The target is an archaeal Holliday junction resolvase, an enzyme that cuts four-way DNA junctions: MSVYERELKEILSGNREIIERIIKNLDEERKEIYKKIIEYPFITVRAAGSLGIADIVAVRGDISLLIEIKARKEKEILFSHEKGRMQRKAEEMLEKCEKSKVLPIFAFRLKGIRDEAWKIFTIEMKDIEKKDKKIYEKLPKIEISKDGNYIMRWENGMKLSEFISLLNSL

The starting design is a 68-residue minibinder: NALAEAYRNIQAIIKALGRKDIRDIRYLIPRYRFAMSDSSVSKKQKKNFKKIIRRLVKRLQELKKAAQ

Structure prediction before any mutation:
């Protein structure tokens, strides 16, 4: 499990030590947003193996998430790269999440920055469960490039603090 | 199954090509690409679907430009 997968997993699980480290240099408003996850955390499980459709399964009483993690230095992630493997996984994830009524999440970790390093996206879906609507409608949807593949751009993502604020409002 | 979904997607694609909703097109492109991956889809069908996908991508770009 990558260090980034563990970081996000521990944040969502409400690990106090990890959360305190992440928020150390944030303003007080964002600190309070993150601290709420300690009080109402997800149960998180790592989905092992390259054949899985997501990296993390996160369940809580009000919402469940399938989370794919991408950690990069670059501010753009082209899903067409590596013979389209990433694109095909995302397409499979979309199919399964629609059938199982689970909200798909793409978490973008940008390496080497001084501010919040996580941004959250989802993908365009047709039939959204009532319980997921508040989160889904606010989340940025990954764009389609000129070649018909997903392209995830850092500047379009929702900061993790904003995503947690949405979760806190459920 | 995937073949039946591909045919339903063709009707939705035709309708989307006449629509102005970027969200519908952004949804349909990856769904149609996934349906084409099914082993029951012939080489000829894949070629036709790829042509339609290219038209959808073009329409999406037109709508994005118009929304600026």
């Amino acid at each position: 499990m990558s260090v980034y997968e563990r970081e996000l997993k521990e944040i969502l699980s409400g690990n106090r030590e990890i959360i305190e480290r992440i928020i150390k240099n944030l303003d007080e408003e964002r600190k309070e947003i993150y601290k709420k996850i300690i009080e109402y955390p997800f149960i998180t499980v790592r989905a092992a193996g390259s054949l899985g459709i997501a990296d993390i399964v996160a369940v809580r009483g009000d919402i469940s998430l399938l989370i794919e993690i991408k950690a990069r230095k670059e501010k753009e992630i082209l899903f067409s790269h590596e013979k389209g493997r990433m694109q095909r996984k995302a397409e499979e994830m979309l199919e399964k999440c629609e059938k199982s009524k689970v909200l798909p999440i793409f978490a973008f970790r940008l390496k080497g920055i001084r501010d919040e390093a996580w941004k959250i996206f989802t993908i365009e879906m047709k039939d959204i469960e009532k319980k997921d609507k508040k989160i889904y409608e606010k989340l940025p949807k990954i764009e389609i490039s000129k070649d018909g593949n997903y392209i995830m751009r850092w500047e379009n993502g929702m900061k993790l603090s904003e995503f947690i604020s949405l979760l806190n409002s459920l | 199954n995937a073949l039946a979904e591909a045919y339903r997607n063709i009707q939705a694609i035709i309708k989307a090509l006449g629509r102005k909703d970027i969200r519908d097109i952004r949804y349909l492109i990856p769904r149609y690409r996934f349906a084409m991956s099914d082993s029951s889809v012939s080489k000829k069908q894949k070629k036709n679907f790829k042509k339609i996908i290219r038209r959808l991508v073009k329409r999406l770009q037109e709508l994005k430009k118009a929304a600026q």

On one side of the target site, a helix presents Leu94 among the acidic Glu91, Glu92, Glu95 and Glu98. Nearby lie a loop carrying Glu124, Met125 and Lys126, and a stretch of strand and loop from Lys141 to Tyr150. The binder meets this surface with its second and third helices. All the structures and outcomes that follow are computed, and none has been checked at the bench.

Binder Ile29, in helix 2, rests against target Ile144 and Gly148, while Leu60, in helix 3, also touches Ile144. Does I29V/L60I help or harm? It harms predicted binding severely, and the mutant cannot be placed on the target with confidence. Both replacements stay hydrophobic, so side-chain length or shape may matter here, though their effects cannot be separated.

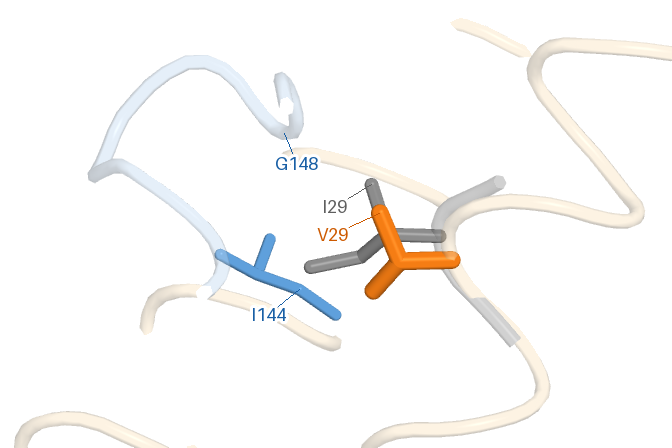
I29V is shown near target Ile144 and Gly148, with the old side chain gray, the new one orange and target residues blue. In every panel, a dashed line is a polar contact in that particular model; the text follows the consensus of the predictions, so the two can differ.

What follows from I29M alone, at that same contact with target Ile144 and Gly148? Predicted binding is greatly reduced, and the starting design remains the current lead. Again no reliable pose emerges. Methionine is longer and more flexible than isoleucine, and valine is shorter, so both mutants are consistent with a spot that suits isoleucine's particular shape.

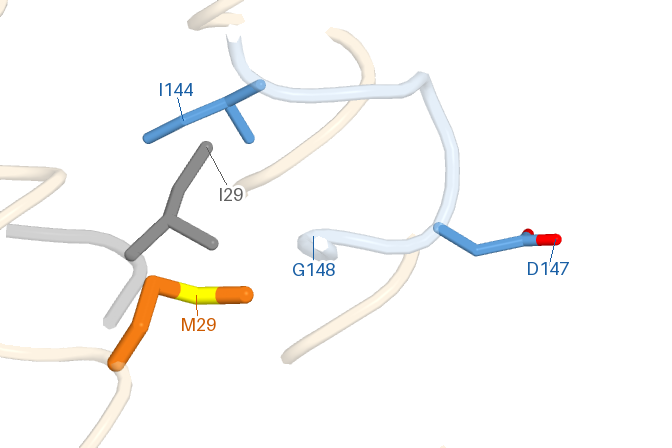
I29M is shown with target Ile144, Asp147 and Gly148.

Binder Gln61, in helix 3, lies against target Lys146. Is Q61F likely to reinforce the interaction? Yes, it is predicted to, and this mutant becomes the current lead. Phe61 touches target Ser145 as well as Lys146, although binder Lys64 loses its hydrogen bond to the backbone of target Ile144. The broad ring probably covers this edge of the site well enough to outweigh that loss.

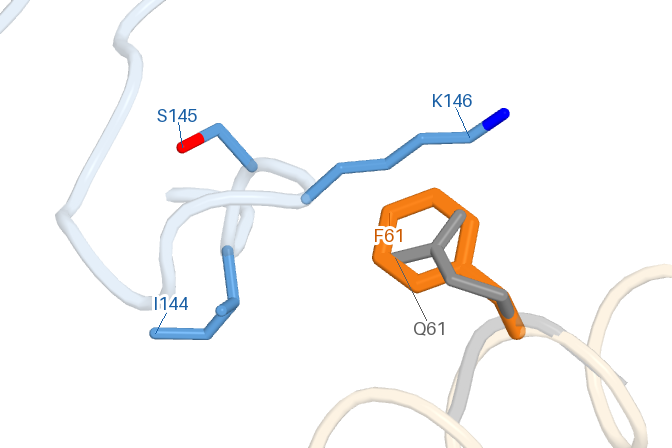
Q61F is shown with target Ile144, Ser145 and Lys146.

Binder Ile53, also in helix 3, has no lasting contact with the target. Does I53R help or hurt? It hurts badly in the prediction. Arg53 touches target Gly148 and hydrogen-bonds to the backbone there and at Asp147. Meanwhile, binder Tyr27 loses its hydrogen bond and packing with target Glu98, and binder Pro30 trades target Leu94 for Glu91. The new contacts may come at the cost of how helix 2 sits.

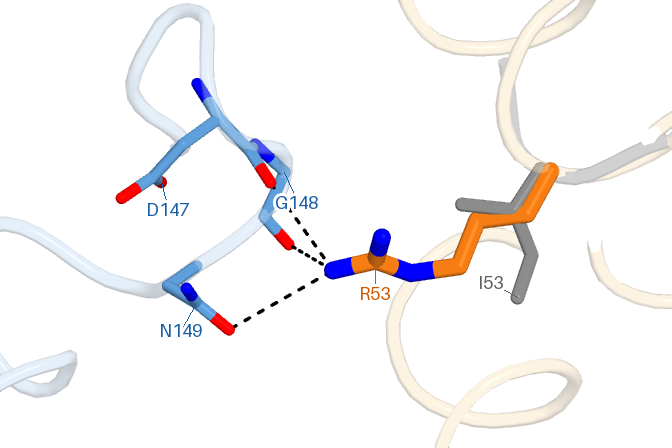
I53R is shown with target Asp147, Gly148 and Asn149.

Would N48A help or harm, given that binder Asn48 in helix 3 does not engage the target? Neither, really: predicted binding is about the same, and the replacement is not kept. Ala48 makes no steady contact either, which probably explains the indifference.

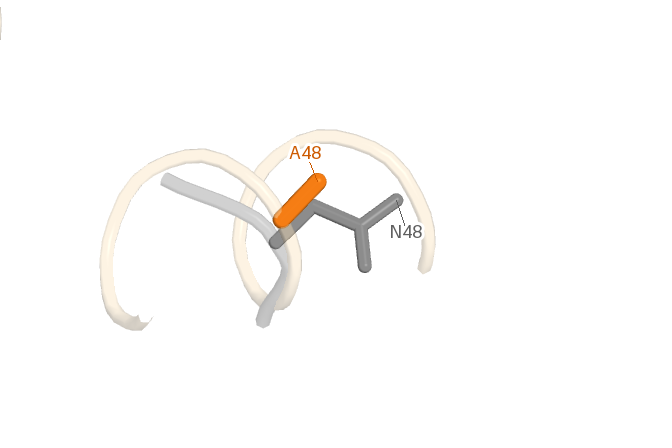
N48A is shown, with no target residue near enough to draw.

Binder Phe61 lies across target Ser145 and Lys146. What does F61I do to binding? It reduces the predicted strength. Ile61 keeps the Lys146 contact but loses Ser145, suggesting that a branched hydrophobic side chain cannot match the ring's coverage. Elsewhere, the salt bridge from binder Asp24 to target Lys126 also disappears.

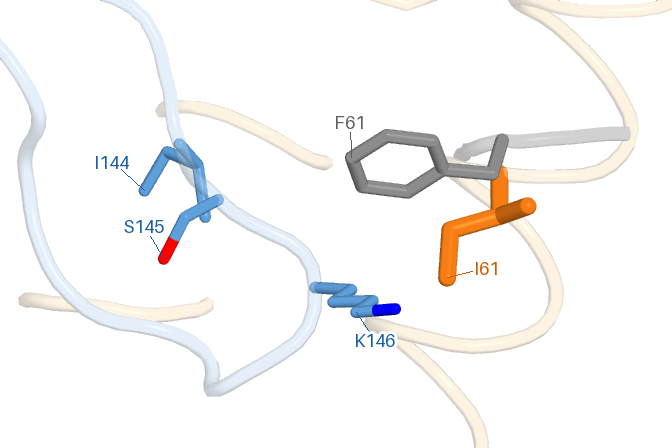
F61I is shown beside target Ile144, Ser145 and Lys146.

In helix 2, binder Tyr27 hydrogen-bonds to target Glu98 and nestles against it, Glu124, Met125 and Lys126. Binder Arg33 forms a salt bridge with target Glu91 and a hydrogen bond with Asn149. Is Y27F/R33S likely to reinforce the interaction? No, it is predicted to undermine it severely, leaving no dependable pose. Phenylalanine lacks tyrosine's hydroxyl, and serine lacks arginine's charge and reach. Either loss, or both, could be responsible.

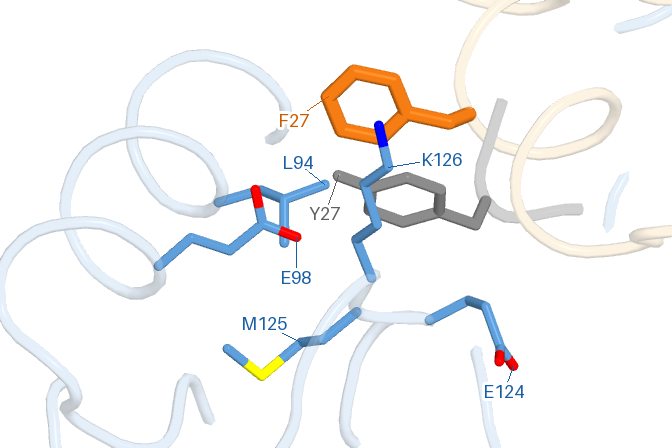
Y27F is shown with target Leu94, Glu98, Glu124, Met125 and Lys126.

Binder Arg31, in helix 2, leans on target Leu94 and forms salt bridges with Glu95 and Glu98. Does R31K help or hurt? It helps predicted binding, and joins Q61F in the current lead. Lys31 preserves those contacts and adds packing against Glu95. The slimmer lysine may fit better between the glutamates while supplying the same positive charge.

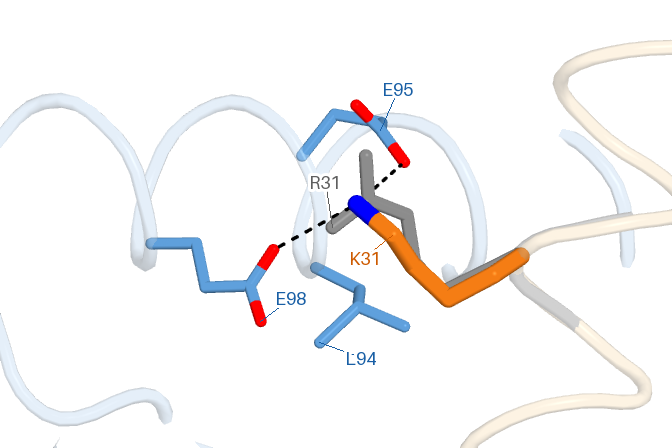
R31K is shown with target Leu94, Glu95 and Glu98.

F61E puts an acid where the binder's ring meets target Ser145 and Lys146. Does that help or harm? It harms modelled binding. Glu61 touches Lys146 without forming a salt bridge, and the Ser145 contact goes. Binder Arg26 regains packing on target Ile144, and binder Lys64 its hydrogen bond to that residue's backbone, but these apparently do not compensate. Glutamine, isoleucine and glutamate all miss Ser145, which points to coverage as phenylalanine's advantage.

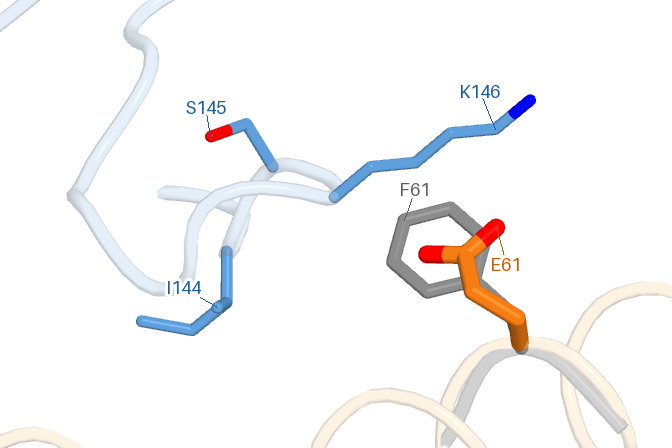
F61E is shown next to target Ile144, Ser145 and Lys146.

Neither Arg8, in the binder's first helix, nor Ile53 holds a steady target contact. What is the consequence of R8G/I53R? Predicted binding is essentially unaltered, and the current lead stays. Gly8 makes no contact, while Arg53 again reaches the backbone of target Asp147 and Gly148. Binder Pro30 shifts from target Leu94 to Glu91, binder Lys31 loses its packing on Glu95, and binder Arg33 meets target Gln87 and nears the like-charged Arg88.

This time binder Tyr27 keeps its hold on target Glu98, which may be why Arg53 is tolerated. Both R8G and R31K distinguish this mutant from the earlier I53R, so neither can be given the credit.

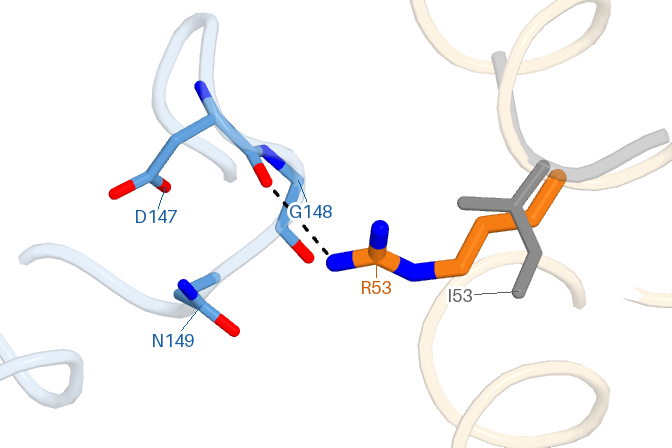
I53R is shown beside target Asp147, Gly148 and Asn149.

Binder Ile52, in helix 3, makes no persistent contact with the target. Is I52A likely to reinforce the interaction? No, the prediction leaves it much as it is, and Ile52 is retained. Ala52 also stays out of the interface, so the lost bulk seems to matter little to the target.

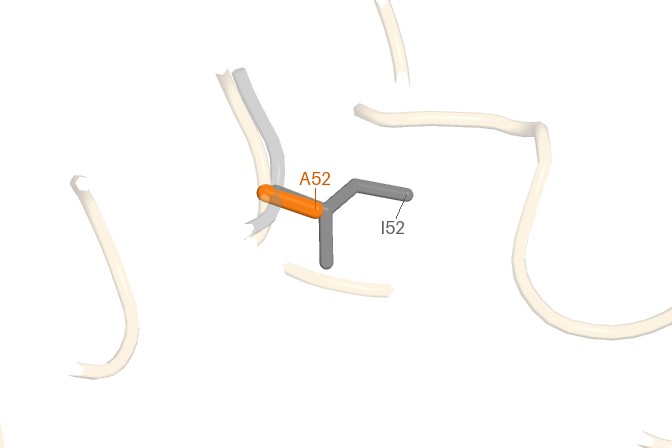
I52A is shown, with no target residue within drawing range.

Binder Arg26, in helix 2, lies against target Glu124 and forms a salt bridge with it. Does R26W help or hurt? It hurts predicted binding greatly, and the mutant finds no convincing placement. Tryptophan cannot supply the charge pairing, and its rigid bulk may also be hard to accommodate.

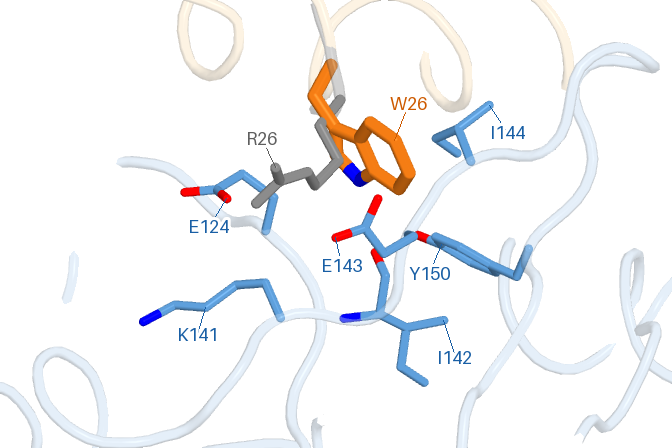
R26W is laid onto the earlier design's pose, near target Glu124, Lys141, Ile142, Glu143, Ile144 and Tyr150.

Does R26Y help or harm, with a smaller, hydroxyl-bearing ring replacing that partner of target Glu124? It harms predicted binding severely too. Tyr26 touches target Glu124, Glu143 and Ile144, but the salt bridge is gone. Taken together, the two aromatic mutants suggest that charge matters more here than added contact surface.

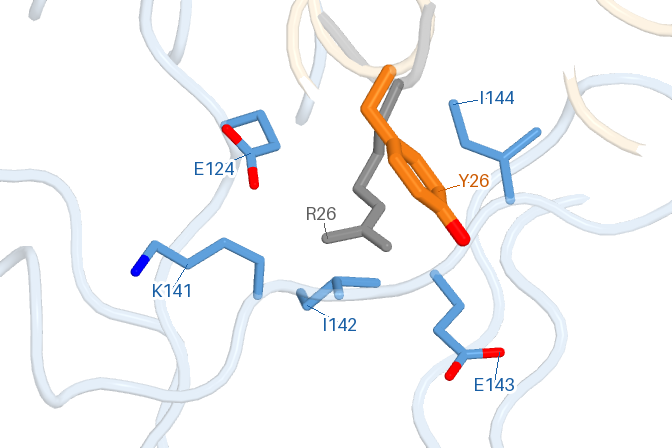
R26Y is shown with target Glu124, Lys141, Ile142, Glu143 and Ile144.

Binder Tyr27 spans target Glu98 and the loop from Glu124 to Lys126, while binder Lys64, in helix 3, now forms a salt bridge with target Glu143. What does Y27N/K64Y mean for binding? A large predicted reduction, with no trustworthy pose. Asparagine is probably too short to fill the ring's place, and Tyr64 removes a positive charge, but their shares of the loss are unknown.

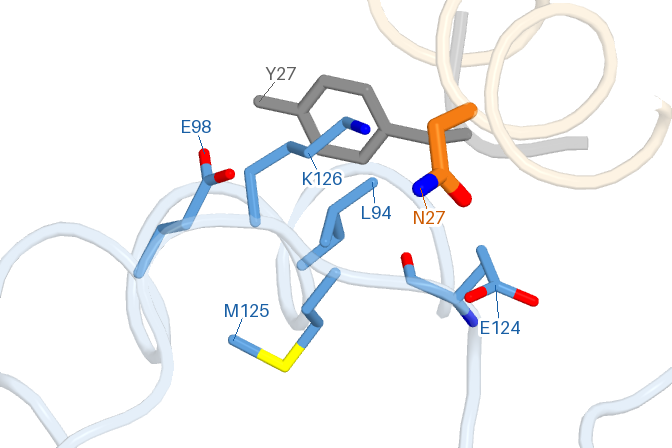
Y27N is laid onto the earlier design's pose, with target Leu94, Glu98, Glu124, Met125 and Lys126.

Binder Ala2, at the start of helix 1, and Asp21, in the loop before helix 2, both lack steady target contacts. Is A2P/D21T likely to reinforce the interaction? Yes, predicted binding improves, and both replacements enter the current lead. Neither Pro2 nor Thr21 engages the target, so the contacts do not explain the gain. An effect on the binder's own conformation is possible, but cannot be assigned to either replacement.

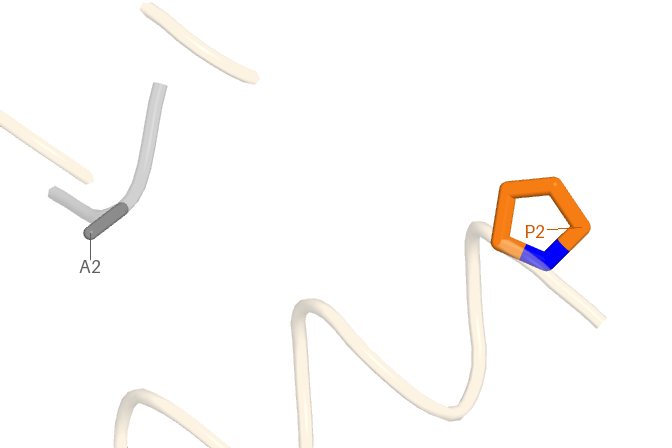
A2P is shown with the old binder laid onto the new pose and no target residue close enough to draw.

With binder Tyr27 still set against target Glu98 and the Glu124 loop, and binder Leu60 against target Ile144, does Y27R/L60I help or hurt? It hurts predicted binding badly, and the bound arrangement becomes uncertain. Arginine could in principle pair with the nearby glutamates, yet it may not reproduce tyrosine's flat packing. L60I could also be responsible, since it appears in the first mutant too and is never tried alone.

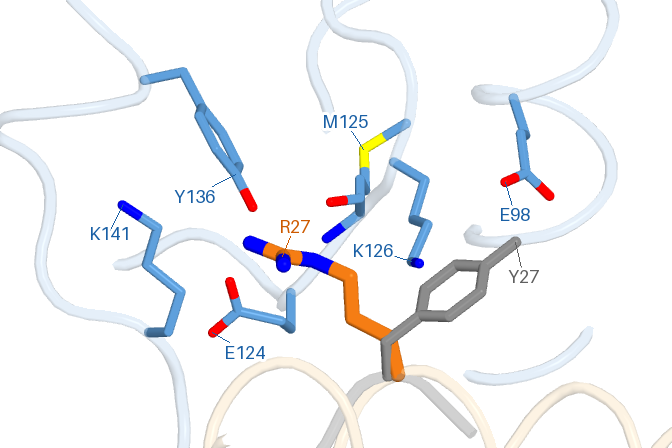
Y27R is laid onto the earlier design's pose, near target Glu98, Glu124, Met125, Lys126, Tyr136 and Lys141.

The best design overall carries A2P/D21T/R31K/Q61F, has a confidently modelled interface, and is predicted to bind far better than the start: NPLAEAYRNIQAIIKALGRKTIRDIRYLIPKYRFAMSDSSVSKKQKKNFKKIIRRLVKRLFELKKAAQ

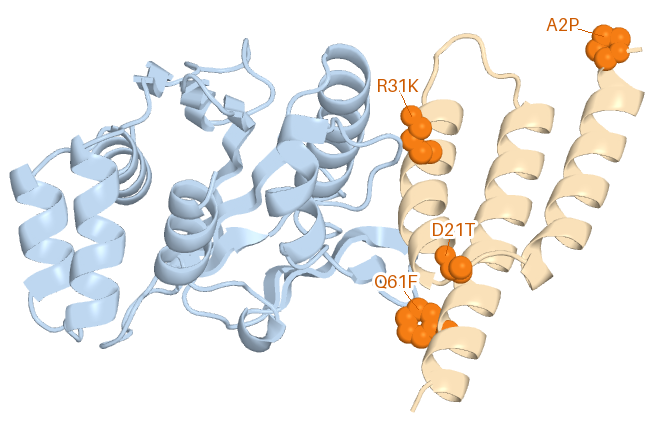
The final complex shows the target in pale blue and the binder in pale orange, with side chains that differ from the start as orange spheres.

The predictions favor a binder whose second helix answers the target's glutamates with positive charge: Arg23 and Arg26 for Glu124, Lys31 for Glu95 and Glu98, and Arg33 for Glu91. Lysine is preferred to arginine at position 31, and binder Asp24 adds a reverse pairing with target Lys126. Among these charges, binder Tyr27 links target Glu98 to the Glu124 loop, Ile29 fits against target Gly148, Pro30 meets target Leu94 and Tyr150, and Phe34 lies along the acidic helix. Positions 23, 24, 30 and 34 are never varied, so their roles rest on modelled contacts alone.

On helix 3, the predictions favor phenylalanine at position 61, covering target Ser145 and Lys146. It is flanked by binder Val57 on Lys146, Leu60 on target Ile144 and Lys64 paired with target Glu143. The computed outcomes argue against aromatic rings at binder position 26, methionine at 29, and isoleucine or glutamate at 61. They also counsel caution with binder Tyr27, Arg33, Leu60 and Lys64, though these change only in paired replacements, and they give no reward for reaching out from position 53 with arginine, whose new contacts come with altered packing along helix 2.